The target is NADH:ubiquinone oxidoreductase from Chloroflexota, possibly a single domain of it.

Target sequence: MSRRQAPKVFRVNAGSCGACDVEIEAAVAAGGLAWAASPADADALLLTGPITPGVRPAVDALLAEVGEQVPLIAIGRCAIDGHPYGQGGLAERPEIDALLKLDGSPPSPSEIAKAVRAALAERRRETR

Starting binder sequence: DELKEIKKLYKESKKNKRYRPYAKEFLKLGKEAIKENPGEKLYNVYFGIMNIIIKKVVKKAKSQ

Folding the sequences together gives this model.
Amino acid sequence: MSRRQAPKVFRVNAGSCGACDVEIEAAVAAGGLAWAASPADADALLLTGPITPGVRPAVDALLAEVGEQVPLIAIGRCAIDGHPYGQGGLAERPEIDALLKLDGSPPSPSEIAKAVRAALAERRRETR
Amino acid sequence: DELKEIKKLYKESKKNKRYRPYAKEFLKLGKEAIKENPGEKLYNVYFGIMNIIIKKVVKKAKSQ
């Protein structure tokens, strides 16, 4: 396994307040993650935000195209259960499988990078 | 109808106070992206533009 380089990620901003998005930026700047050129090129999709109704069609279309090849990782409480908006997130989308749901409001850049690496390593073991 | 969808997403971006100052730039980039990349999936346009906007938000916060 020669994946010593930072995982390539594509950020799926689904109505986020922006706090998790800033922490993802910091994780990339510190070298813990790298940006993918496209969703299909990514090692993981990082979901932020509660998947608001206005963005949902874009999220659904993206997942329909690449979701079987590129795992989805939910970053932050909003993406998981819609906090603090009172509704939304993956909790209201049982048809969407996420490889990992990382809690936090927001999680730190190092927490994000470590969790993404660990989830991808576990996924590779399961696909052998 | 891509322009109509971009306008819907522009309205979504205005709901977030962090991104609202960049809503006009979002709309401009969306129109340019549709014109320059015919056939490009709308979700790629949207998420790509949001990533550009977020980088600007982070840079402006750091330049203070």

Every structure and binding outcome here comes from computation, and nothing has been measured.

Is the starting binder improved by the mutations Y43F and I54D? It appears so: predicted binding is better. The starting design cannot be reliably placed on the target, but this variant can. In the binder's third helix, Phe43 rests against target Ala58, Ala61, Leu62 and Glu65, a largely nonpolar patch suited to a phenyl ring. Binder Asp54 forms a salt bridge with target Arg11 and a hydrogen bond to Asn13, although it also lies near the like charge of Asp21. Either mutation could be responsible. Both enter the template, the best design so far, on which each new trial is built.

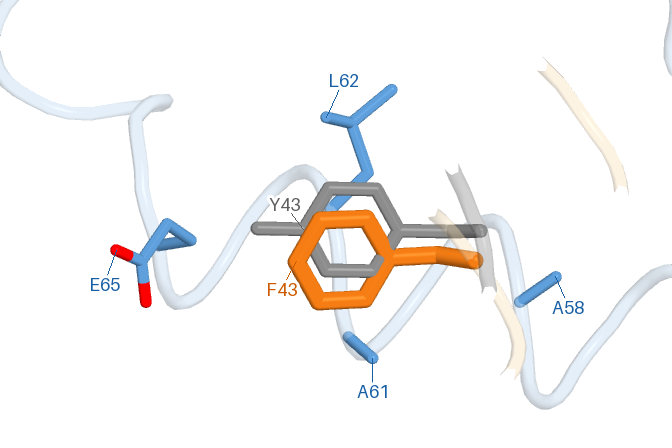
Y43F is shown with target Ala58, Ala61, Leu62 and Glu65, with the old side chain gray, the new one orange and target residues blue. The close-ups each come from a single predicted structure, whose polar contacts are dashed; the discussion ignores those that don't recur across predictions.

Would you agree that a variant with Y19K and F47Y binds better than the template? The prediction disagrees: it is far worse, with no dependable placement. In the template, loop residue Tyr19 hydrogen-bonds to target Asn13 and touches Gly18, while Phe47 in the third helix nestles among target Phe10, Val12, Ala58, Val59 and Leu62. A hydroxyl may be costly in that greasy pocket, and lysine may be a poor substitute for a ring, but the effects cannot be separated. Neither mutation is kept.

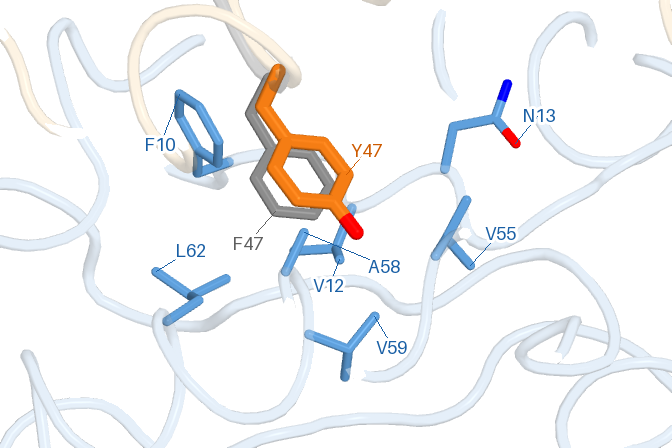
F47Y is shown with target Phe10, Val12, Asn13, Val55, Ala58, Val59 and Leu62.

Is binding better after V58Y, or not? Better, the model predicts. Binder Val58, in the third helix, touches target Val22 and Glu25, and tyrosine extends that contact to Ala26. Elsewhere, binder Lys55 gains a salt bridge with target Glu25, binder Phe47 reaches target Val55, and binder Asp54 meets target Asp21. The larger side chain probably covers this target helix more fully. Tyr58 joins the template.

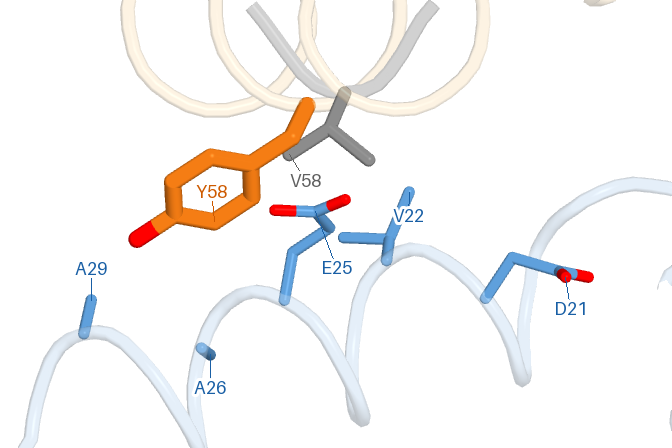
V58Y is shown with target Asp21, Val22, Glu25, Ala26 and Ala29.

What, is the effect of E12D and F47I on binding? Negative, and strongly so in the prediction, which finds no reliable binding position. Glu12, in the binder's first helix, had touched target Gly54 and hydrogen-bonded to its backbone and to Thr52. The shorter aspartate may not reach these partners, and branched isoleucine may fill the nonpolar pocket less well than binder Phe47. Either could explain the loss, and both are dropped.

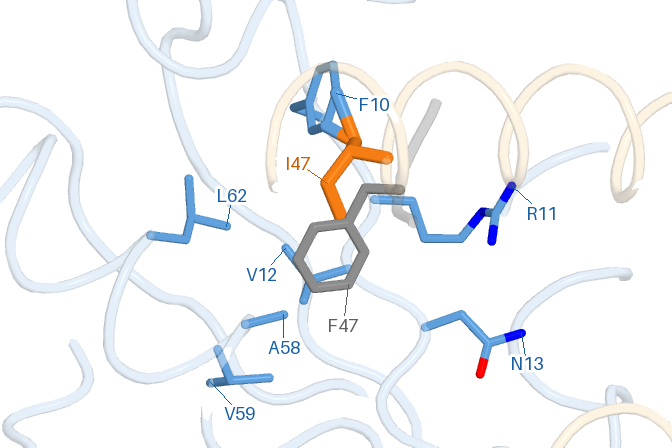
F47I is shown with target Phe10, Arg11, Val12, Asn13, Ala58, Val59 and Leu62.

Does binding go down after N16L? No, it is predicted to stay about level. Asn16, in the binder loop, hydrogen-bonds to the backbone of target Ser16, whereas leucine only grazes Gly15 and Ser16. That bond seems to contribute little on balance, perhaps because water can satisfy the same groups. The template keeps Asn16.

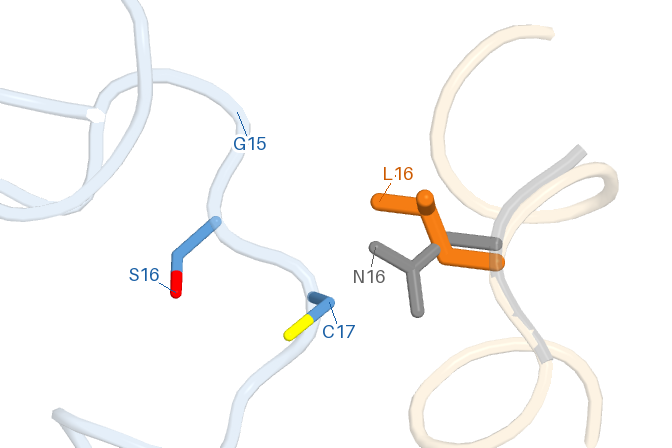
N16L is shown with target Gly15, Ser16 and Cys17.

Is the version with E5S and L9H a better binder than the template? Yes, it is computed to be the better one. Both sites lie in the binder's first helix. Glu5 only brushes target Gly54 and Pro57, while serine hydrogen-bonds to the Gly54 backbone. His9 retains the contact Leu9 had with target Gly54 but not with Val55. Binder Lys8, Tyr19 and Phe43 gain contacts with target Pro53, Cys17 and Pro39 respectively, while binder Tyr46 loses a hydrogen bond to the target Asn13 backbone. The gain may come from this broader resettling, and both mutations are carried forward.

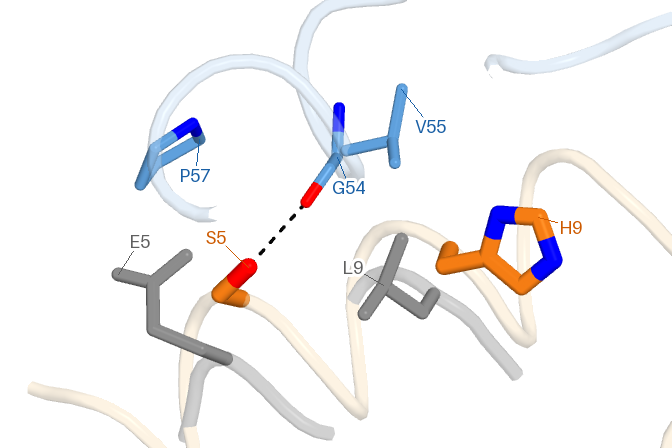
L9H and E5S are shown with target Gly54, Val55 and Pro57.

Is the template improved by N44H and Y58F? It appears not; predicted binding worsens sharply. In the binder's third helix, Asn44 skims target Pro39, and histidine makes no lasting contact. Binder Phe58 keeps target Val22 and Glu25 but trades Ala26 for Arg11 and Asp21. Binder Tyr19 also loses target Cys17 and Gly18, and binder Phe43 loses Pro39. The hydroxyl of binder Tyr58 may help position its ring, though N44H could share the blame. Both mutations are discarded.

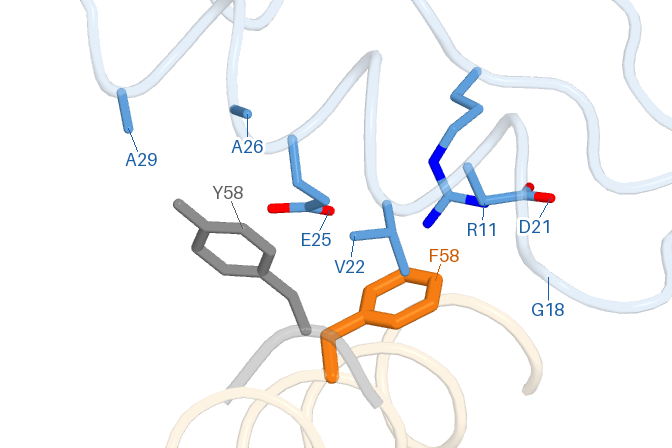
Y58F is shown with target Arg11, Gly18, Asp21, Val22, Glu25, Ala26 and Ala29.

Suppose someone claims that N16R and Y19D make a better binder: should you agree? No, the variant is predicted to bind far worse. In the binder loop, Arg16 hydrogen-bonds to the backbone of target Gly15 instead of Ser16. Binder Asp19 only grazes target Ser16, giving up the tyrosine's bond to Asn13 and its contact with Cys17 and Gly18. Binder Arg18 picks up target Cys17, but binder Ser5 and Tyr46 lose bonds to the target backbone. Removing the ring is a plausible cause, though it is not tested alone. The template stands.

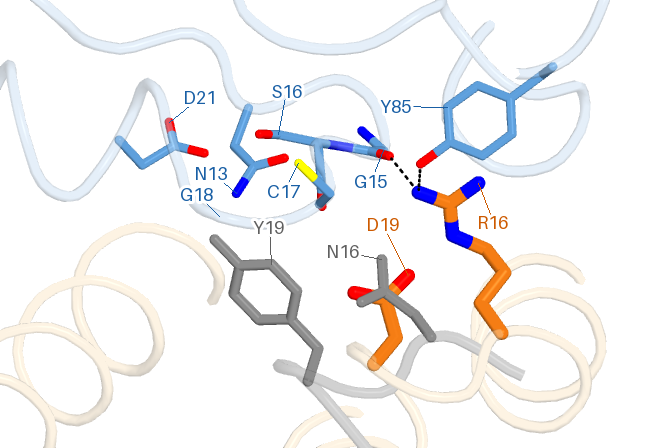
N16R and Y19D are shown with target Asn13, Gly15, Ser16, Cys17, Gly18, Asp21 and Tyr85.

After Y19F and Y58W, is binding better or not? It is far worse in the model, which cannot settle on a bound arrangement. Binder Phe19 keeps a ring but lacks the hydroxyl for bonding to target Asn13. Binder Trp58 may be too bulky for the surface that tyrosine covers on target Val22, Glu25 and Ala26. Which matters more is unresolved, and both tyrosines stay.

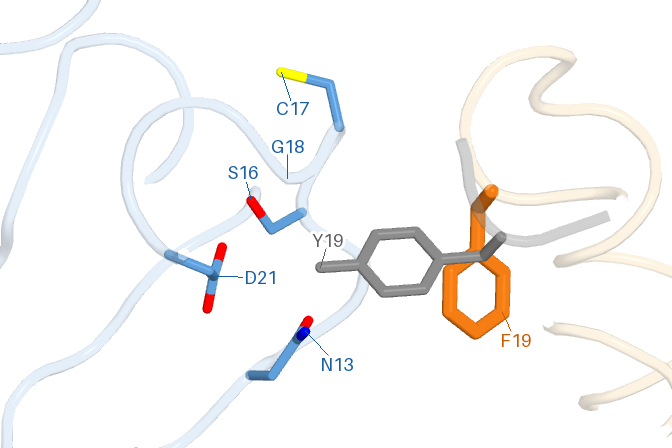
Y19F is overlaid on the template complex beside target Asn13, Ser16, Cys17, Gly18 and Asp21.

What effect does Y46N have on binding? A large negative one is predicted. Tyr46, in the binder's third helix, lies against target Val55 and Ala58 and hydrogen-bonds to the backbone of Gly54 and Val55. Asparagine bonds to target Thr52 instead, and the binder shifts. Binder Ser5, Lys8 and Glu12 lose interactions with target Gly54, Pro53 and Thr52 respectively. A small polar side chain probably gives too little nonpolar cover over target Val55, and the mutation is left out.

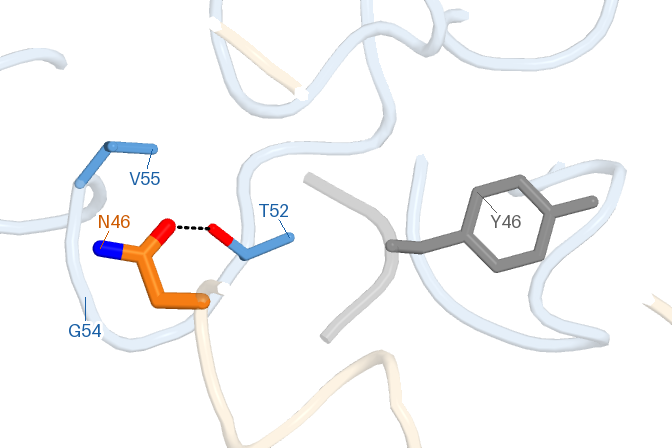
Y46N is shown in an overlay with target Thr52, Gly54 and Val55.

Does binding fall with F43Y and Y58F? Yes, it is predicted to fall steeply. Binder Tyr43 keeps most of the phenylalanine's neighbors but loses target Pro39, while binder Phe58 again leaves target Ala26 for Arg11 and Asp21. Binder Phe47 also loses target Leu62, and binder Tyr46 loses its bond to the target Val55 backbone. Y58F now appears in two poor variants, which casts suspicion on it without isolating it. Neither mutation is adopted.

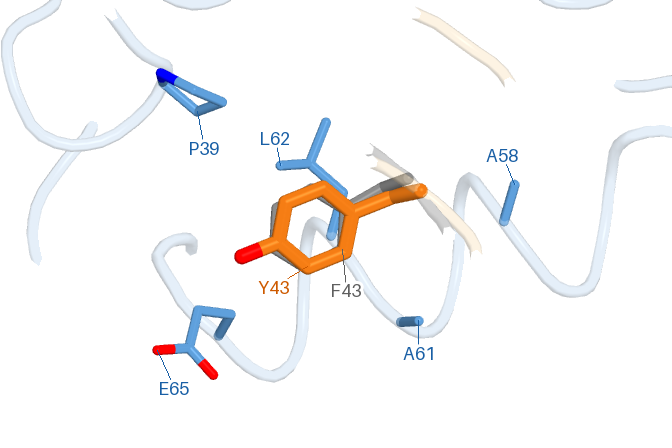
F43Y is shown with target Pro39, Ala58, Ala61, Leu62 and Glu65.

Does the version with Y46L and A61L outdo the template? Yes, it is expected to bind better. Binder Leu46 stays against target Val55 but gives up Ala58 and the tyrosine's hydrogen bonds, so those bonds are evidently dispensable here. Further along the third helix, Leu61 meets target Val22 as alanine did, with more nonpolar surface to offer. Binder His9, Asn16 and Phe47 gain target Val55, Cys17 and Asn13 respectively, while some contacts vanish, including the bond from binder Ser5 to target Gly54. Both leucines enter the template and share the credit.

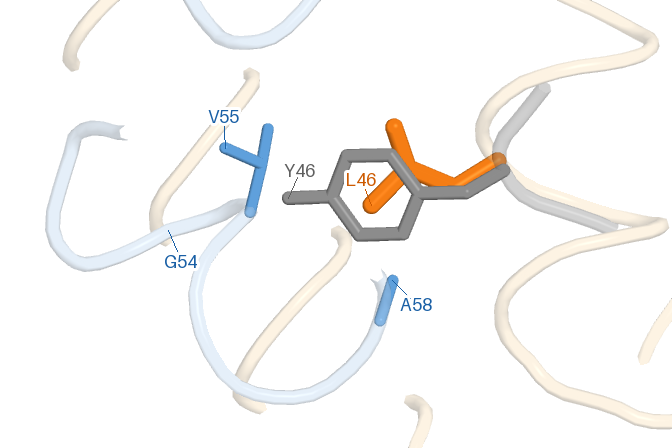
Y46L is shown with target Gly54, Val55 and Ala58.

Is the template improved by K8L? It appears not; computed binding is much worse. Lys8, in the binder's first helix, lies along target Pro53 and Gly54, whereas leucine holds no stable contact. Binder Arg18 also loses target Cys17 and Gly18, and binder Phe43 loses target Ala58, although binder Phe47 regains target Val55. The lysine makes no salt bridge with the target, so its length and flexibility may be what count. Lys8 stays.

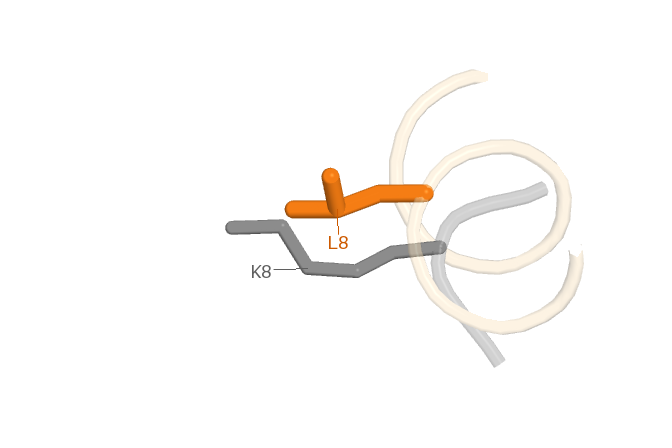
K8L is shown in an overlay, with no target residue near enough to be drawn.

Would you agree that the F47M variant is the better binder? The prediction says otherwise: it is far worse. Binder Met47 still touches target Phe10, Val12, Ala58 and Val59, but not Asn13 or Leu62. Nearby, binder Lys41 loses its salt bridge with target Glu65, and binder Leu42 and Phe43 lose target Ala58 and Pro39 respectively. Since methionine is also nonpolar, this lone mutation suggests that the pocket needs the shape of a broad, rigid ring. The template keeps Phe47.

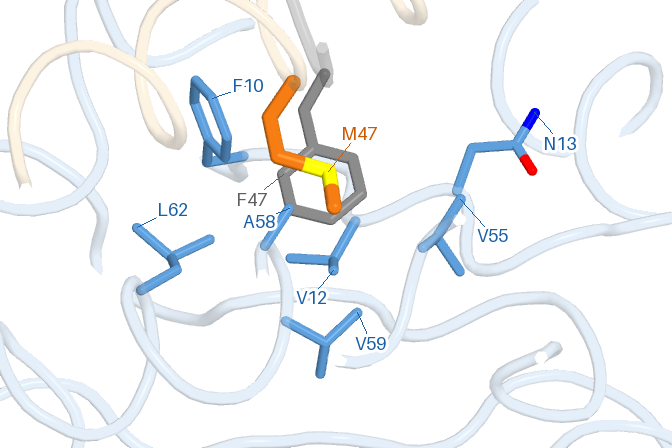
F47M is shown with target Phe10, Val12, Asn13, Val55, Ala58, Val59 and Leu62.

Is binding better with K8L and E32K together, or not? It is predicted to be far worse, and the binder sits differently. Binder Leu8 again fails to replace the lysine against target Pro53 and Gly54. Position 32, in the binder's second helix, makes no persistent target contact with either charge. K8L is harmful by itself, so this trial shows only that E32K does not rescue it. Both are set aside.

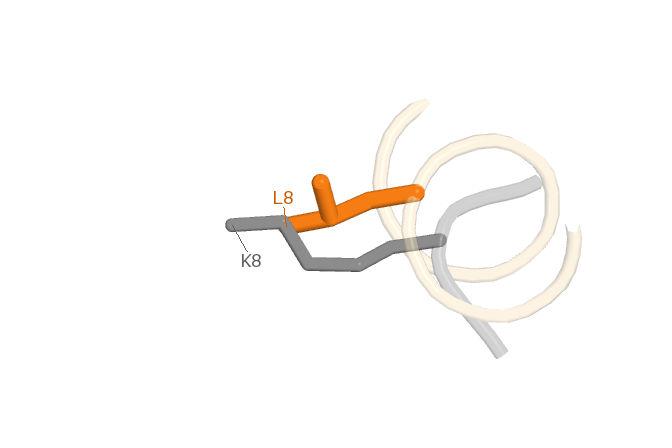
K8L is overlaid for the variant that also carries E32K, with no target residue close enough to appear.

What do E12R and Y19R do to binding? Harm: the predicted loss is large, and no trustworthy complex emerges. Binder Glu12 had accepted hydrogen bonds from target Thr52 and the Gly54 backbone, a role that arginine, a donor, is ill suited to fill. Binder Arg19 removes the ring that lay against target Gly18 and bonded to Asn13. Either loss might suffice, and neither mutation is kept.

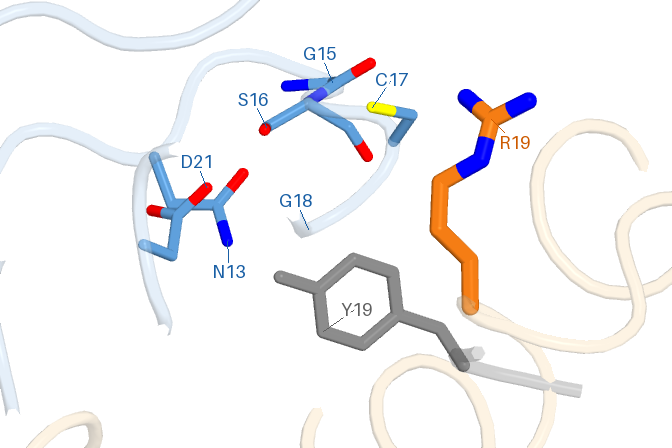
Y19R is overlaid on the template complex beside target Asn13, Gly15, Ser16, Cys17, Gly18 and Asp21.

The best design overall carries E5S, L9H, Y43F, Y46L, I54D, V58Y and A61L. It has a confidently modelled interface and is predicted to bind far better than the starting design.

Final binder sequence: DELKSIKKHYKESKKNKRYRPYAKEFLKLGKEAIKENPGEKLFNVLFGIMNIIDKKVYKKLKSQ

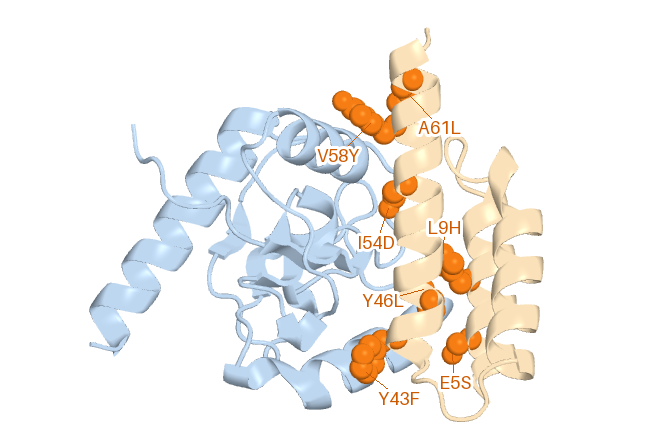
The final complex is shown with the target pale blue, the binder pale orange and the mutated side chains as orange spheres.

The predictions favor a binder whose third helix supplies a nonpolar core: Phe47 in the pocket around target Phe10, Val12, Val59 and Leu62, Phe43 against target Ala58 to Glu65, and a sizeable nonpolar residue at binder position 46 over target Val55. Binder Tyr58 and Leu61 cover the target helix around Val22. Charges complement this core, with binder Asp54, Lys55 and Lys41 pairing with target Arg11, Glu25 and Glu65 respectively, while binder Asn51 hydrogen-bonds to Arg11.

In the binder's first helix and loop, the predictions favor long Lys8 along target Pro53 and Gly54, Glu12 as an acceptor for target Thr52 and Gly54, and Tyr19 reaching target Asn13. Binder position 16 tolerates leucine without gain. The clearest things to avoid, each tested alone, are methionine at binder position 47, asparagine at 46 and leucine at 8. Replacing binder Glu12, Tyr19 or Tyr58 also looks risky, though that evidence comes only from paired mutations.